# Designing a minibinder against RNA pyrophosphohydrolase

The target was RNA pyrophosphohydrolase from Gammaproteobacteria.

Target sequence: MIDKDGYRANVAIVLLNSRNRLFWGQRKNRTSWQFPQGGVNPNETPLQAMYRELYEEVGLRPHDVEVVASTRDWFIYDIPESLVRKNSPCCIGQKQKWFLLKLKTSENNIDLEANATPEFDNWRWVSYWYPINHVVYFKQEVYKKALTYFKDYIER

Starting binder sequence: GKTVEEVFIEQYGGDSEDFEKMLEYLEEFVKKQYAFLKKQNPGIDLSDEEYRRKFVDALAELFDDFGYDLTDEDLEELLQKVLKRIAEQ

Folding the sequences together gives this model.
Amino acid sequence: MIDKDGYRANVAIVLLNSRNRLFWGQRKNRTSWQFPQGGVNPNETPLQAMYRELYEEVGLRPHDVEVVASTRDWFIYDIPESLVRKNSPCCIGQKQKWFLLKLKTSENNIDLEANATPEFDNWRWVSYWYPINHVVYFKQEVYKKALTYFKDYIER
Amino acid sequence: GKTVEEVFIEQYGGDSEDFEKMLEYLEEFVKKQYAFLKKQNPGIDLSDEEYRRKFVDALAELFDDFGYDLTDEDLEELLQKVLKRIAEQ
Repeated sequence: MIDKDGYRANVAIVLLNSRNRLFWGQRKNRTSWQFPQGGVNPNETPLQAMYRELYEEVGLRPHDVEVVASTRDWFIYDIPESLVRKNSPCCIGQKQKWFLLKLKTSENNIDLEANATPEFDNWRWVSYWYPINHVVYFKQEVYKKALTYFKDYIER
Repeated sequence: GKTVEEVFIEQYGGDSEDFEKMLEYLEEFVKKQYAFLKKQNPGIDLSDEEYRRKFVDALAELFDDFGYDLTDEDLEELLQKVLKRIAEQ
């Protein structure tokens, strides 16, 4: 799903526990870790896509979380020109909406196998700034932008 | 079997010049990823399978996000080409 400007819509989730630590997921069969994320389907709002991805990747339902904040504007994430697919050049990047969630129920409700094709095969709680230095290099700046934006919504 | 260049051109289009431009970008990507990892791990050694796997997985994530579906064999061959080019500089 690519918009008229060449951007694929995507959502990302920052999930807090009661101690304001962040859900950090290990990609299935990989050494890399990331926040839950996924594409927005043609008939979905970003909020609907966020709840679908939350269930598919983390096993949590809307009543398990509180939506604390979301980004108002799309964060743009351009594909480097040399990586634009030559047989499908219409996609030139992603646009991302970020959601800050707080877990309201037991972490025992987290279920990485809720979907038949899991995205993650391990997870842990990490400190707020930890992901910036532990995500793959090319996501570092968007993670910093999102976590800096959300910091003002976090109670200590 | 097919080289990663042949796979890339057949499945994603372009020509050898386009593939060369991609390799140039990936050189800078790998150098930056290495500098990033080295800050946390000053003794990093690409001969260590764990660190080589981290680079393969970084390429996998990069290409996955941009709509490519490359096998681990393709990614490893791609990484090898990139590392060889860096070593020749």

All structures and binding outcomes described here were computed, and none was measured.

## 1. G13A, Y25F and F66H

The first mutant combined G13A, Y25F and F66H and was predicted to bind about as tightly as the start, which remained the running best. On binder helix 3, H66 lay against target Y77, I79, P80 and L83 as phenylalanine had, suggesting that a more polar ring was tolerated. On helix 2, F25 kept contact with target P80 but lost L83. Loop position 13 only grazed the target with either residue.

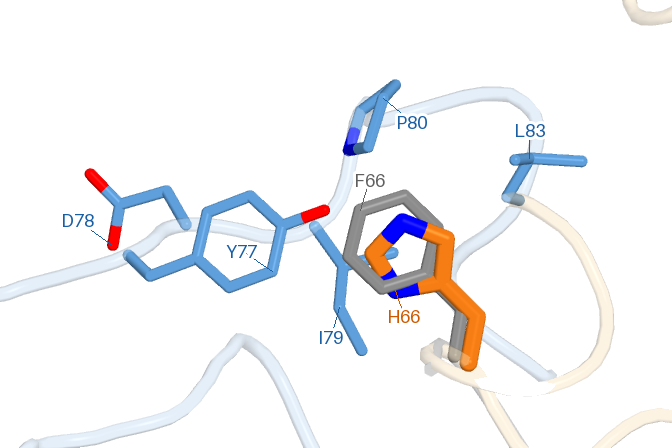
F66H, with the old side chain in gray, the new one in orange, and target Y77, I79, P80 and L83 in blue. Here and below, any dashes link polar atoms that lie close in one sampled model; only those that persist from model to model count as bonds in the text.

## 2. Q40L and F66M

Q40L with F66M left predicted binding essentially unchanged. Q40, on binder helix 2, had scarcely reached target N133, whereas leucine rested against both N133 and H134. Binder M66 kept target Y77, I79 and P80 but gave up L83. The changes may have offset each other, or both may have mattered little.

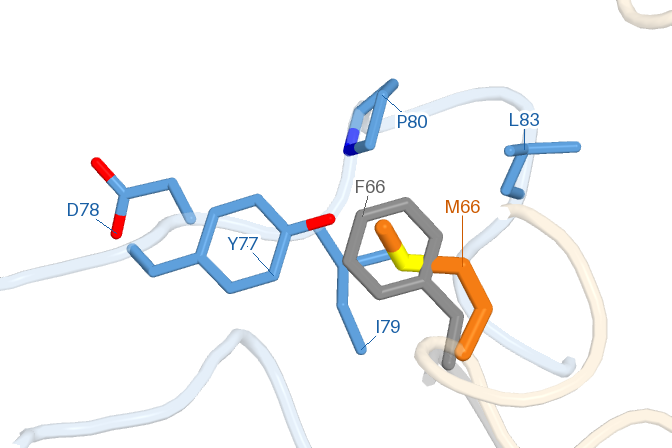
F66M beside target Y77, I79, P80 and L83.

## 3. Y25I and Q40T

The mutant carrying Y25I and Q40T was expected to bind much like the running best. Binder I25 held on to target P80 but not L83, and binder T40 only brushed target N133 and H134. An aromatic ring at position 25 therefore seemed dispensable in this setting.

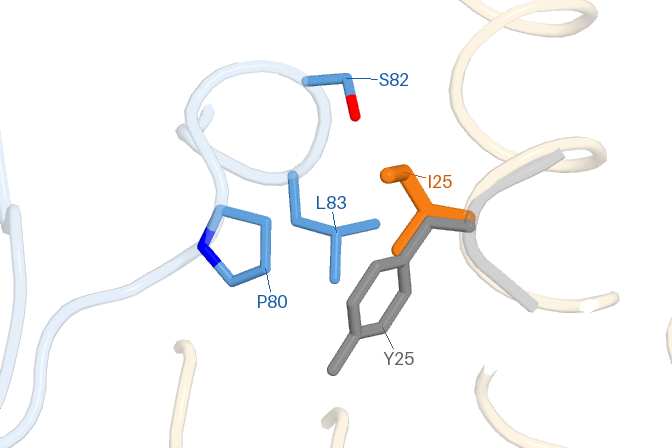
Y25I near target P80, S82 and L83.

## 4. E61Y

E61Y alone brought neither a predicted gain nor a loss. The glutamate, on binder helix 3, had formed salt bridges with target R27 and K139 while also lying against V136 and F138. Tyrosine lost the bridges but still touched these residues, reached target S32 and hydrogen-bonded to Q34. The new contacts plausibly compensated for the missing charge.

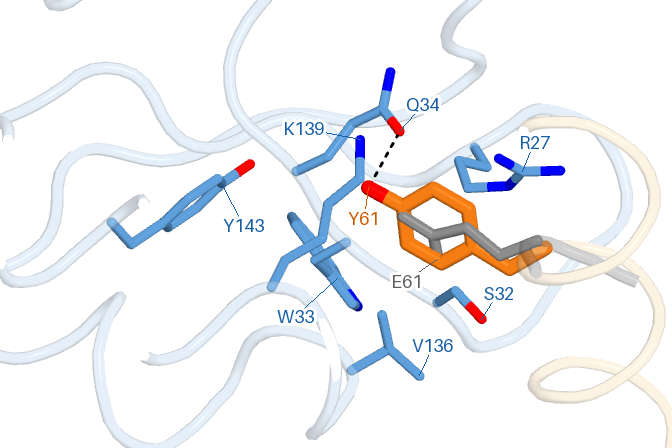
E61Y among target R27, S32, Q34, V136 and K139.

## 5. Y25L, F36Y and D72Q

With Y25L, F36Y and D72Q, the mutant was predicted to bind more weakly. Binder L25 preserved the contacts with target P80 and L83. On helix 2, Y36 kept the packing of phenylalanine and added hydrogen bonds to the target backbone from I132 to V135. On helix 4, D72Q reduced a salt bridge with target R30 to a hydrogen bond. The lost charge pair or the cost of burying a hydroxyl could have been responsible, but neither change was tested alone.

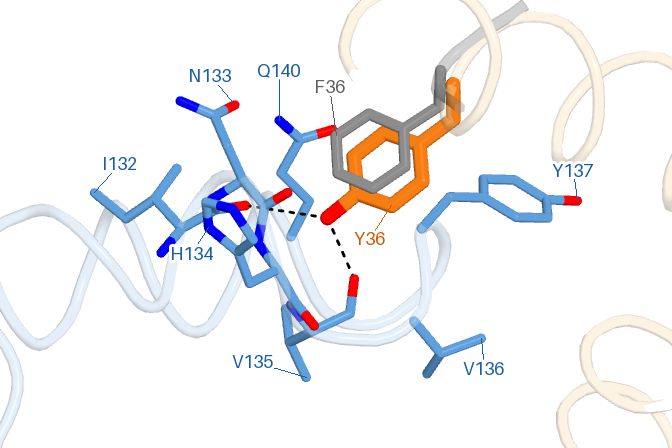
F36Y beside target I132, N133, H134, V135, Y137 and Q140.

## 6. Y12E

Predicted binding held steady with Y12E. This position on binder helix 1 exchanged packing against target R85 for packing against K86, and its backbone still hydrogen-bonded to the backbone of target K86 and N87. Such bonds need no particular side chain, which may explain the tolerance.

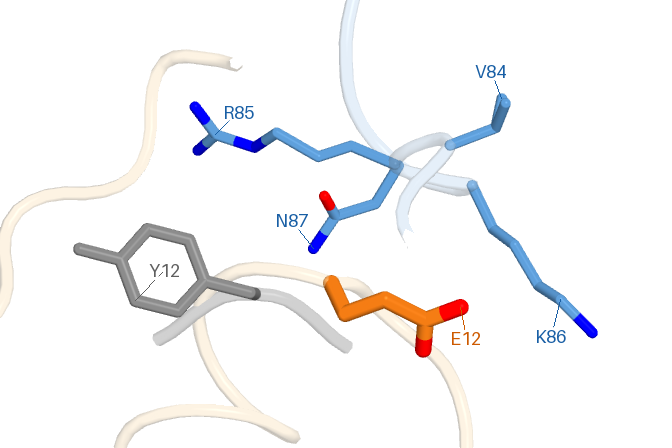
Y12E next to target R85, K86 and N87.

## 7. A58F and E61K

A58F and E61K together gave a predicted loss. On binder helix 3, F58 leaned on target V136, which alanine had hardly reached. Binder K61 hydrogen-bonded to target Q34 but lost the salt bridges to R27 and K139. Tyrosine had shed those bridges without penalty, so a positive charge near these basic residues was a likelier cause, although the bulk of F58 could have contributed.

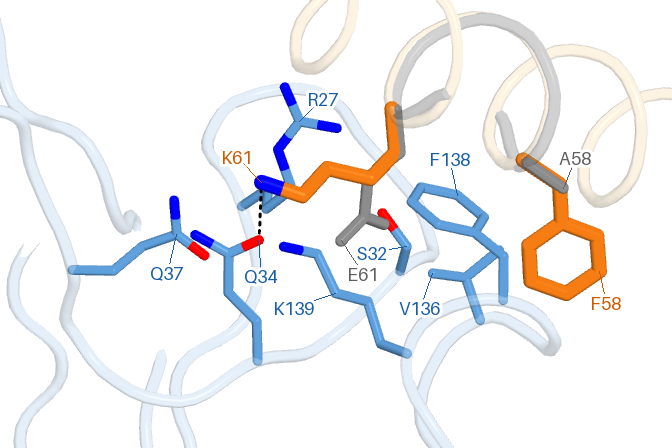
E61K and A58F with target R27, Q34, V136, F138 and K139.

## 8. Q11R, Y12I and L62E

Combining Q11R, Y12I and L62E produced what was expected to be a far weaker binder. Binder position 11 stayed peripheral, while I12 kept the backbone bond to target K86, lost the one to N87 and gained contact with L83. On helix 3, L62 had nestled against target L83 and F138, but glutamate retained only F138. A carboxylate in such hydrophobic surroundings was the likeliest problem, though it was not tested separately.

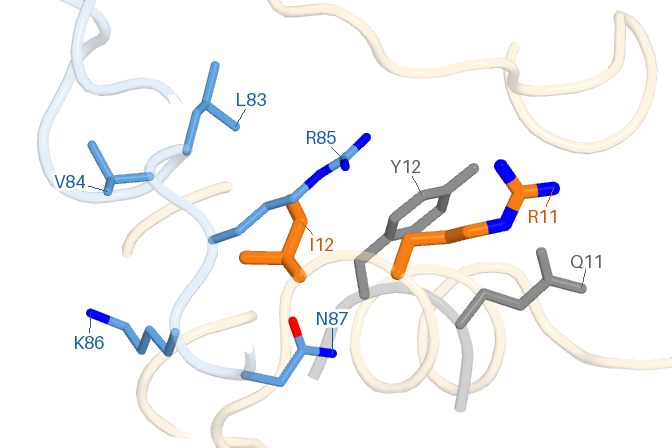
Y12I and Q11R alongside target L83, R85, K86 and N87.

## 9. Y12F and E61K

The pairing of Y12F with E61K was predicted to bind more weakly than the running best, still the starting design. Binder F12 kept its backbone bonds and spread its packing across target L83 to K86. Binder K61 again lost both salt bridges and now sat close to the positive charge of target K139. This repeated result with lysine supported charge repulsion as an explanation.

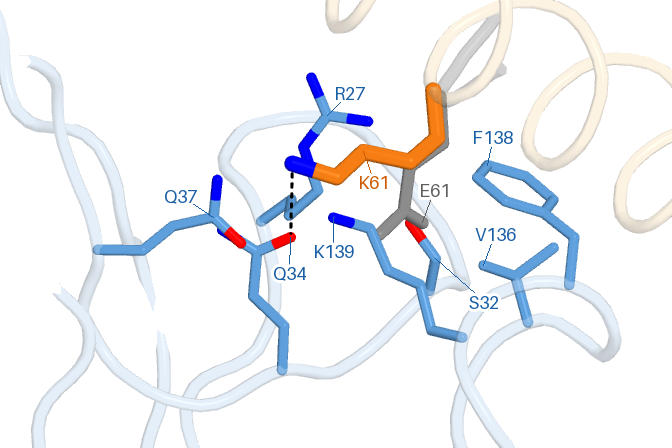
E61K near target R27, Q34, F138 and K139.

## 10. F36H

The single change F36H gave a predicted gain and became the running best. Histidine preserved the ring's contacts with target N133, Y137 and Q140, and added hydrogen bonds to Q140 and the V135 backbone. Elsewhere, binder E61 lost its salt bridge to target R27.

Tyrosine at position 36 had also added hydrogen bonds, in a mutant that fared worse. The advantage of histidine may therefore have lain in its smaller ring or its bond to target Q140.

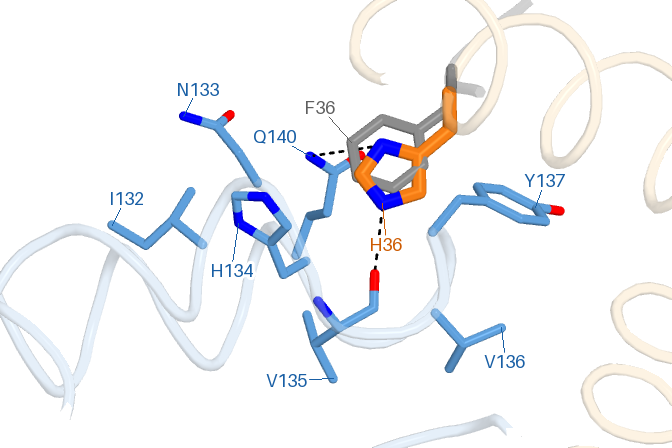
F36H among target N133, V135, Y137 and Q140.

## 11. K54Q

Added to the F36H design, K54Q made no appreciable difference to predicted binding and was not kept. Lysine and glutamine at this helix 3 position both merely skimmed target T31, so the charge probably had little to act on.

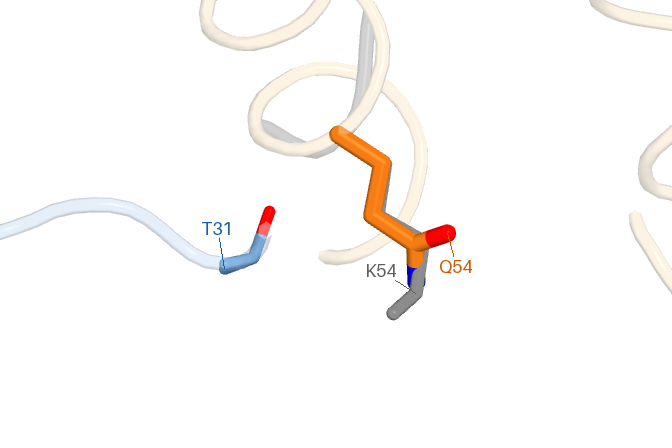
K54Q beside target T31.

## 12. Y12S and F66A

The mutant with Y12S and F66A was predicted to bind more tightly, and both changes joined F36H in the running best. Binder S12 kept only the backbone bond to target K86. Binder A66 touched target I79 and L83 but no longer Y77 or P80.

These local losses did not explain the result. Smaller side chains may have let the binder settle differently, since binder D18 gained a salt bridge with target K86 and binder E61 recovered its bridge to target R27. Neither change could be credited alone.

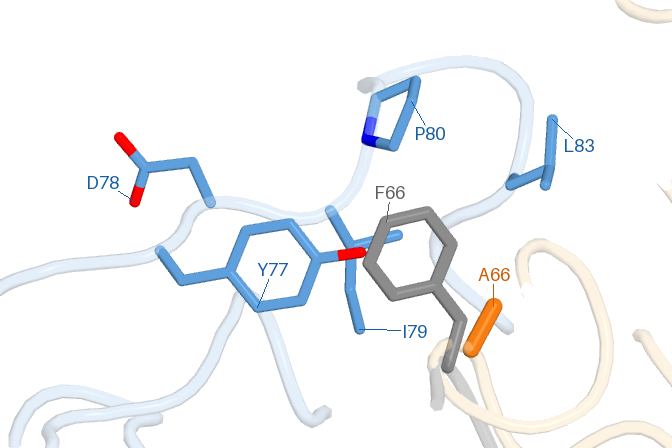
F66A facing target Y77, I79, P80 and L83.

## 13. Q11S, S12D and F29G

Q11S, S12D and F29G yielded a mutant expected to bind about as well as the running best, which stayed in place. Binder S11 kept a backbone hydrogen bond to target R85 but lost the one to N87, and binder D12 retained its bond to target K86. On helix 2, G29 gave up the packing of phenylalanine against target Y137 and F138. The contacts did not show why this cost so little.

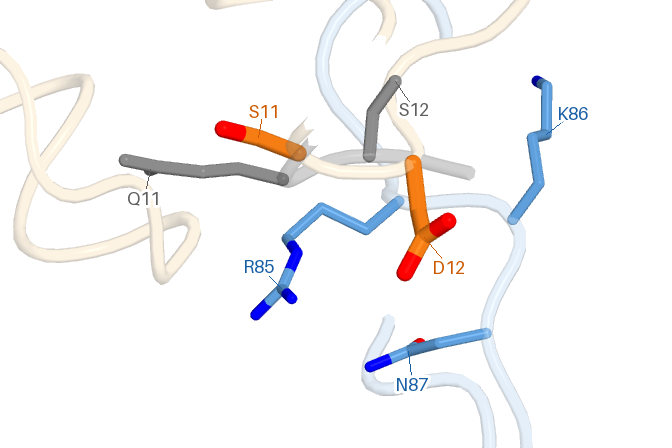
S12D and Q11S by target R85, K86 and N87.

## 14. Y25V

On its own, Y25V led to a predicted loss. Tyrosine had covered target P80 and L83, whereas valine made only glancing contact with P80 and S82. Phenylalanine, isoleucine and leucine had all maintained packing against target P80 in earlier mutants, so valine was probably too short.

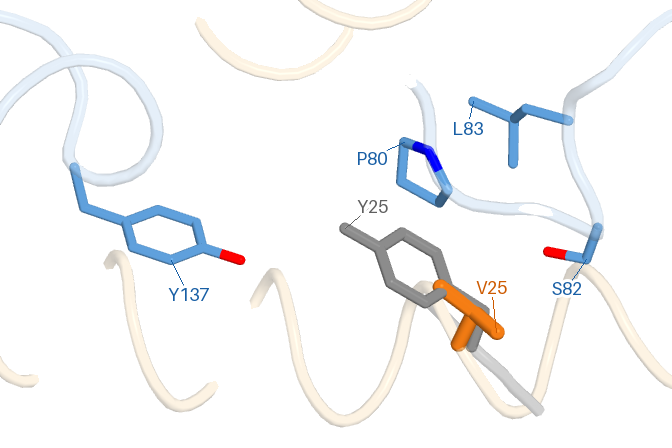
Y25V opposite target P80, S82 and L83.

## 15. Q40L, E61I and D64E

With Q40L, E61I and D64E, the mutant was expected to be a stronger binder and became the running best. Binder L40 extended its packing from target N133 to H134. Binder I61 lost both salt bridges and contact with target K139 but stayed against R27, V136 and F138. Nearby on helix 3, E64 kept the salt bridge that aspartate had made with target R27.

Isoleucine may have suited the nonpolar surface while E64 supplied the charge pairing. The changes were not separated, however, and Q40L had earlier appeared in a mutant with no predicted gain.

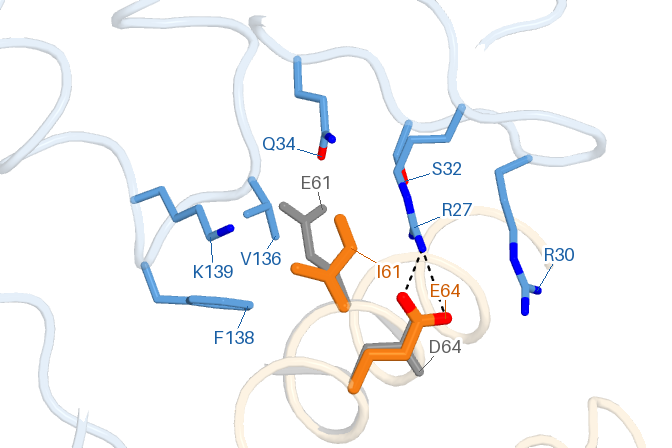
E61I and D64E with target R27, V136, F138 and K139.

## The final design

Mutant 15 was the overall best, carrying Y12S, F36H, Q40L, E61I, D64E and F66A. It was predicted to bind far more tightly than the start, and its interface was modelled with confidence.

Final binder sequence: GKTVEEVFIEQSGGDSEDFEKMLEYLEEFVKKQYAHLKKLNPGIDLSDEEYRRKFVDALAILFEDAGYDLTDEDLEELLQKVLKRIAEQ

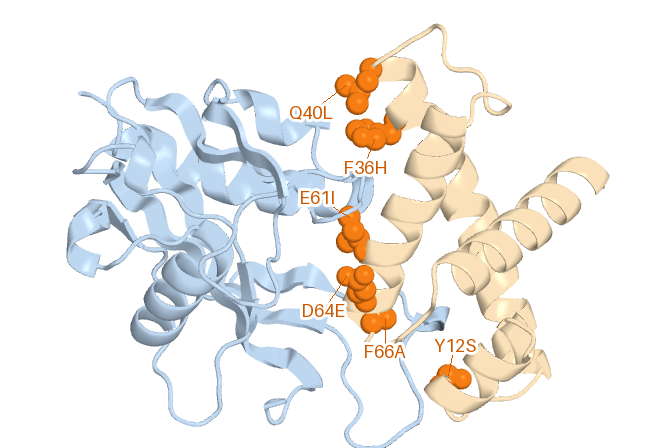
The final complex, with the target in pale blue, the binder in pale orange, and side chains that differ from the start as orange spheres.

## What this target wants from a binder

The predictions favored nonpolar contact with target P80, L83 and F138, supplied mainly by binder helices 2 and 3. This included L62 and a residue at 25 long enough to reach target P80. Histidine at binder position 36, a compact ring that hydrogen-bonded to target Q140, gave the only predicted gain traced to a single change. Leucine at 40, isoleucine at 61 and small residues at 12 and 66 were favored within combinations.

Around this patch, the favored design paired acids with the target's basic residues: binder D57 and D72 with target R30, binder E64 with target R27, binder D65 with target K139, and binder D18 with target K86. Binder positions 11 and 12 held the target's R85 to N87 loop through their backbone and tolerated varied side chains.

The predictions argued against valine at binder position 25 and, with the uncertainty of combined changes, against a positive charge at 61 or a negative charge at 62.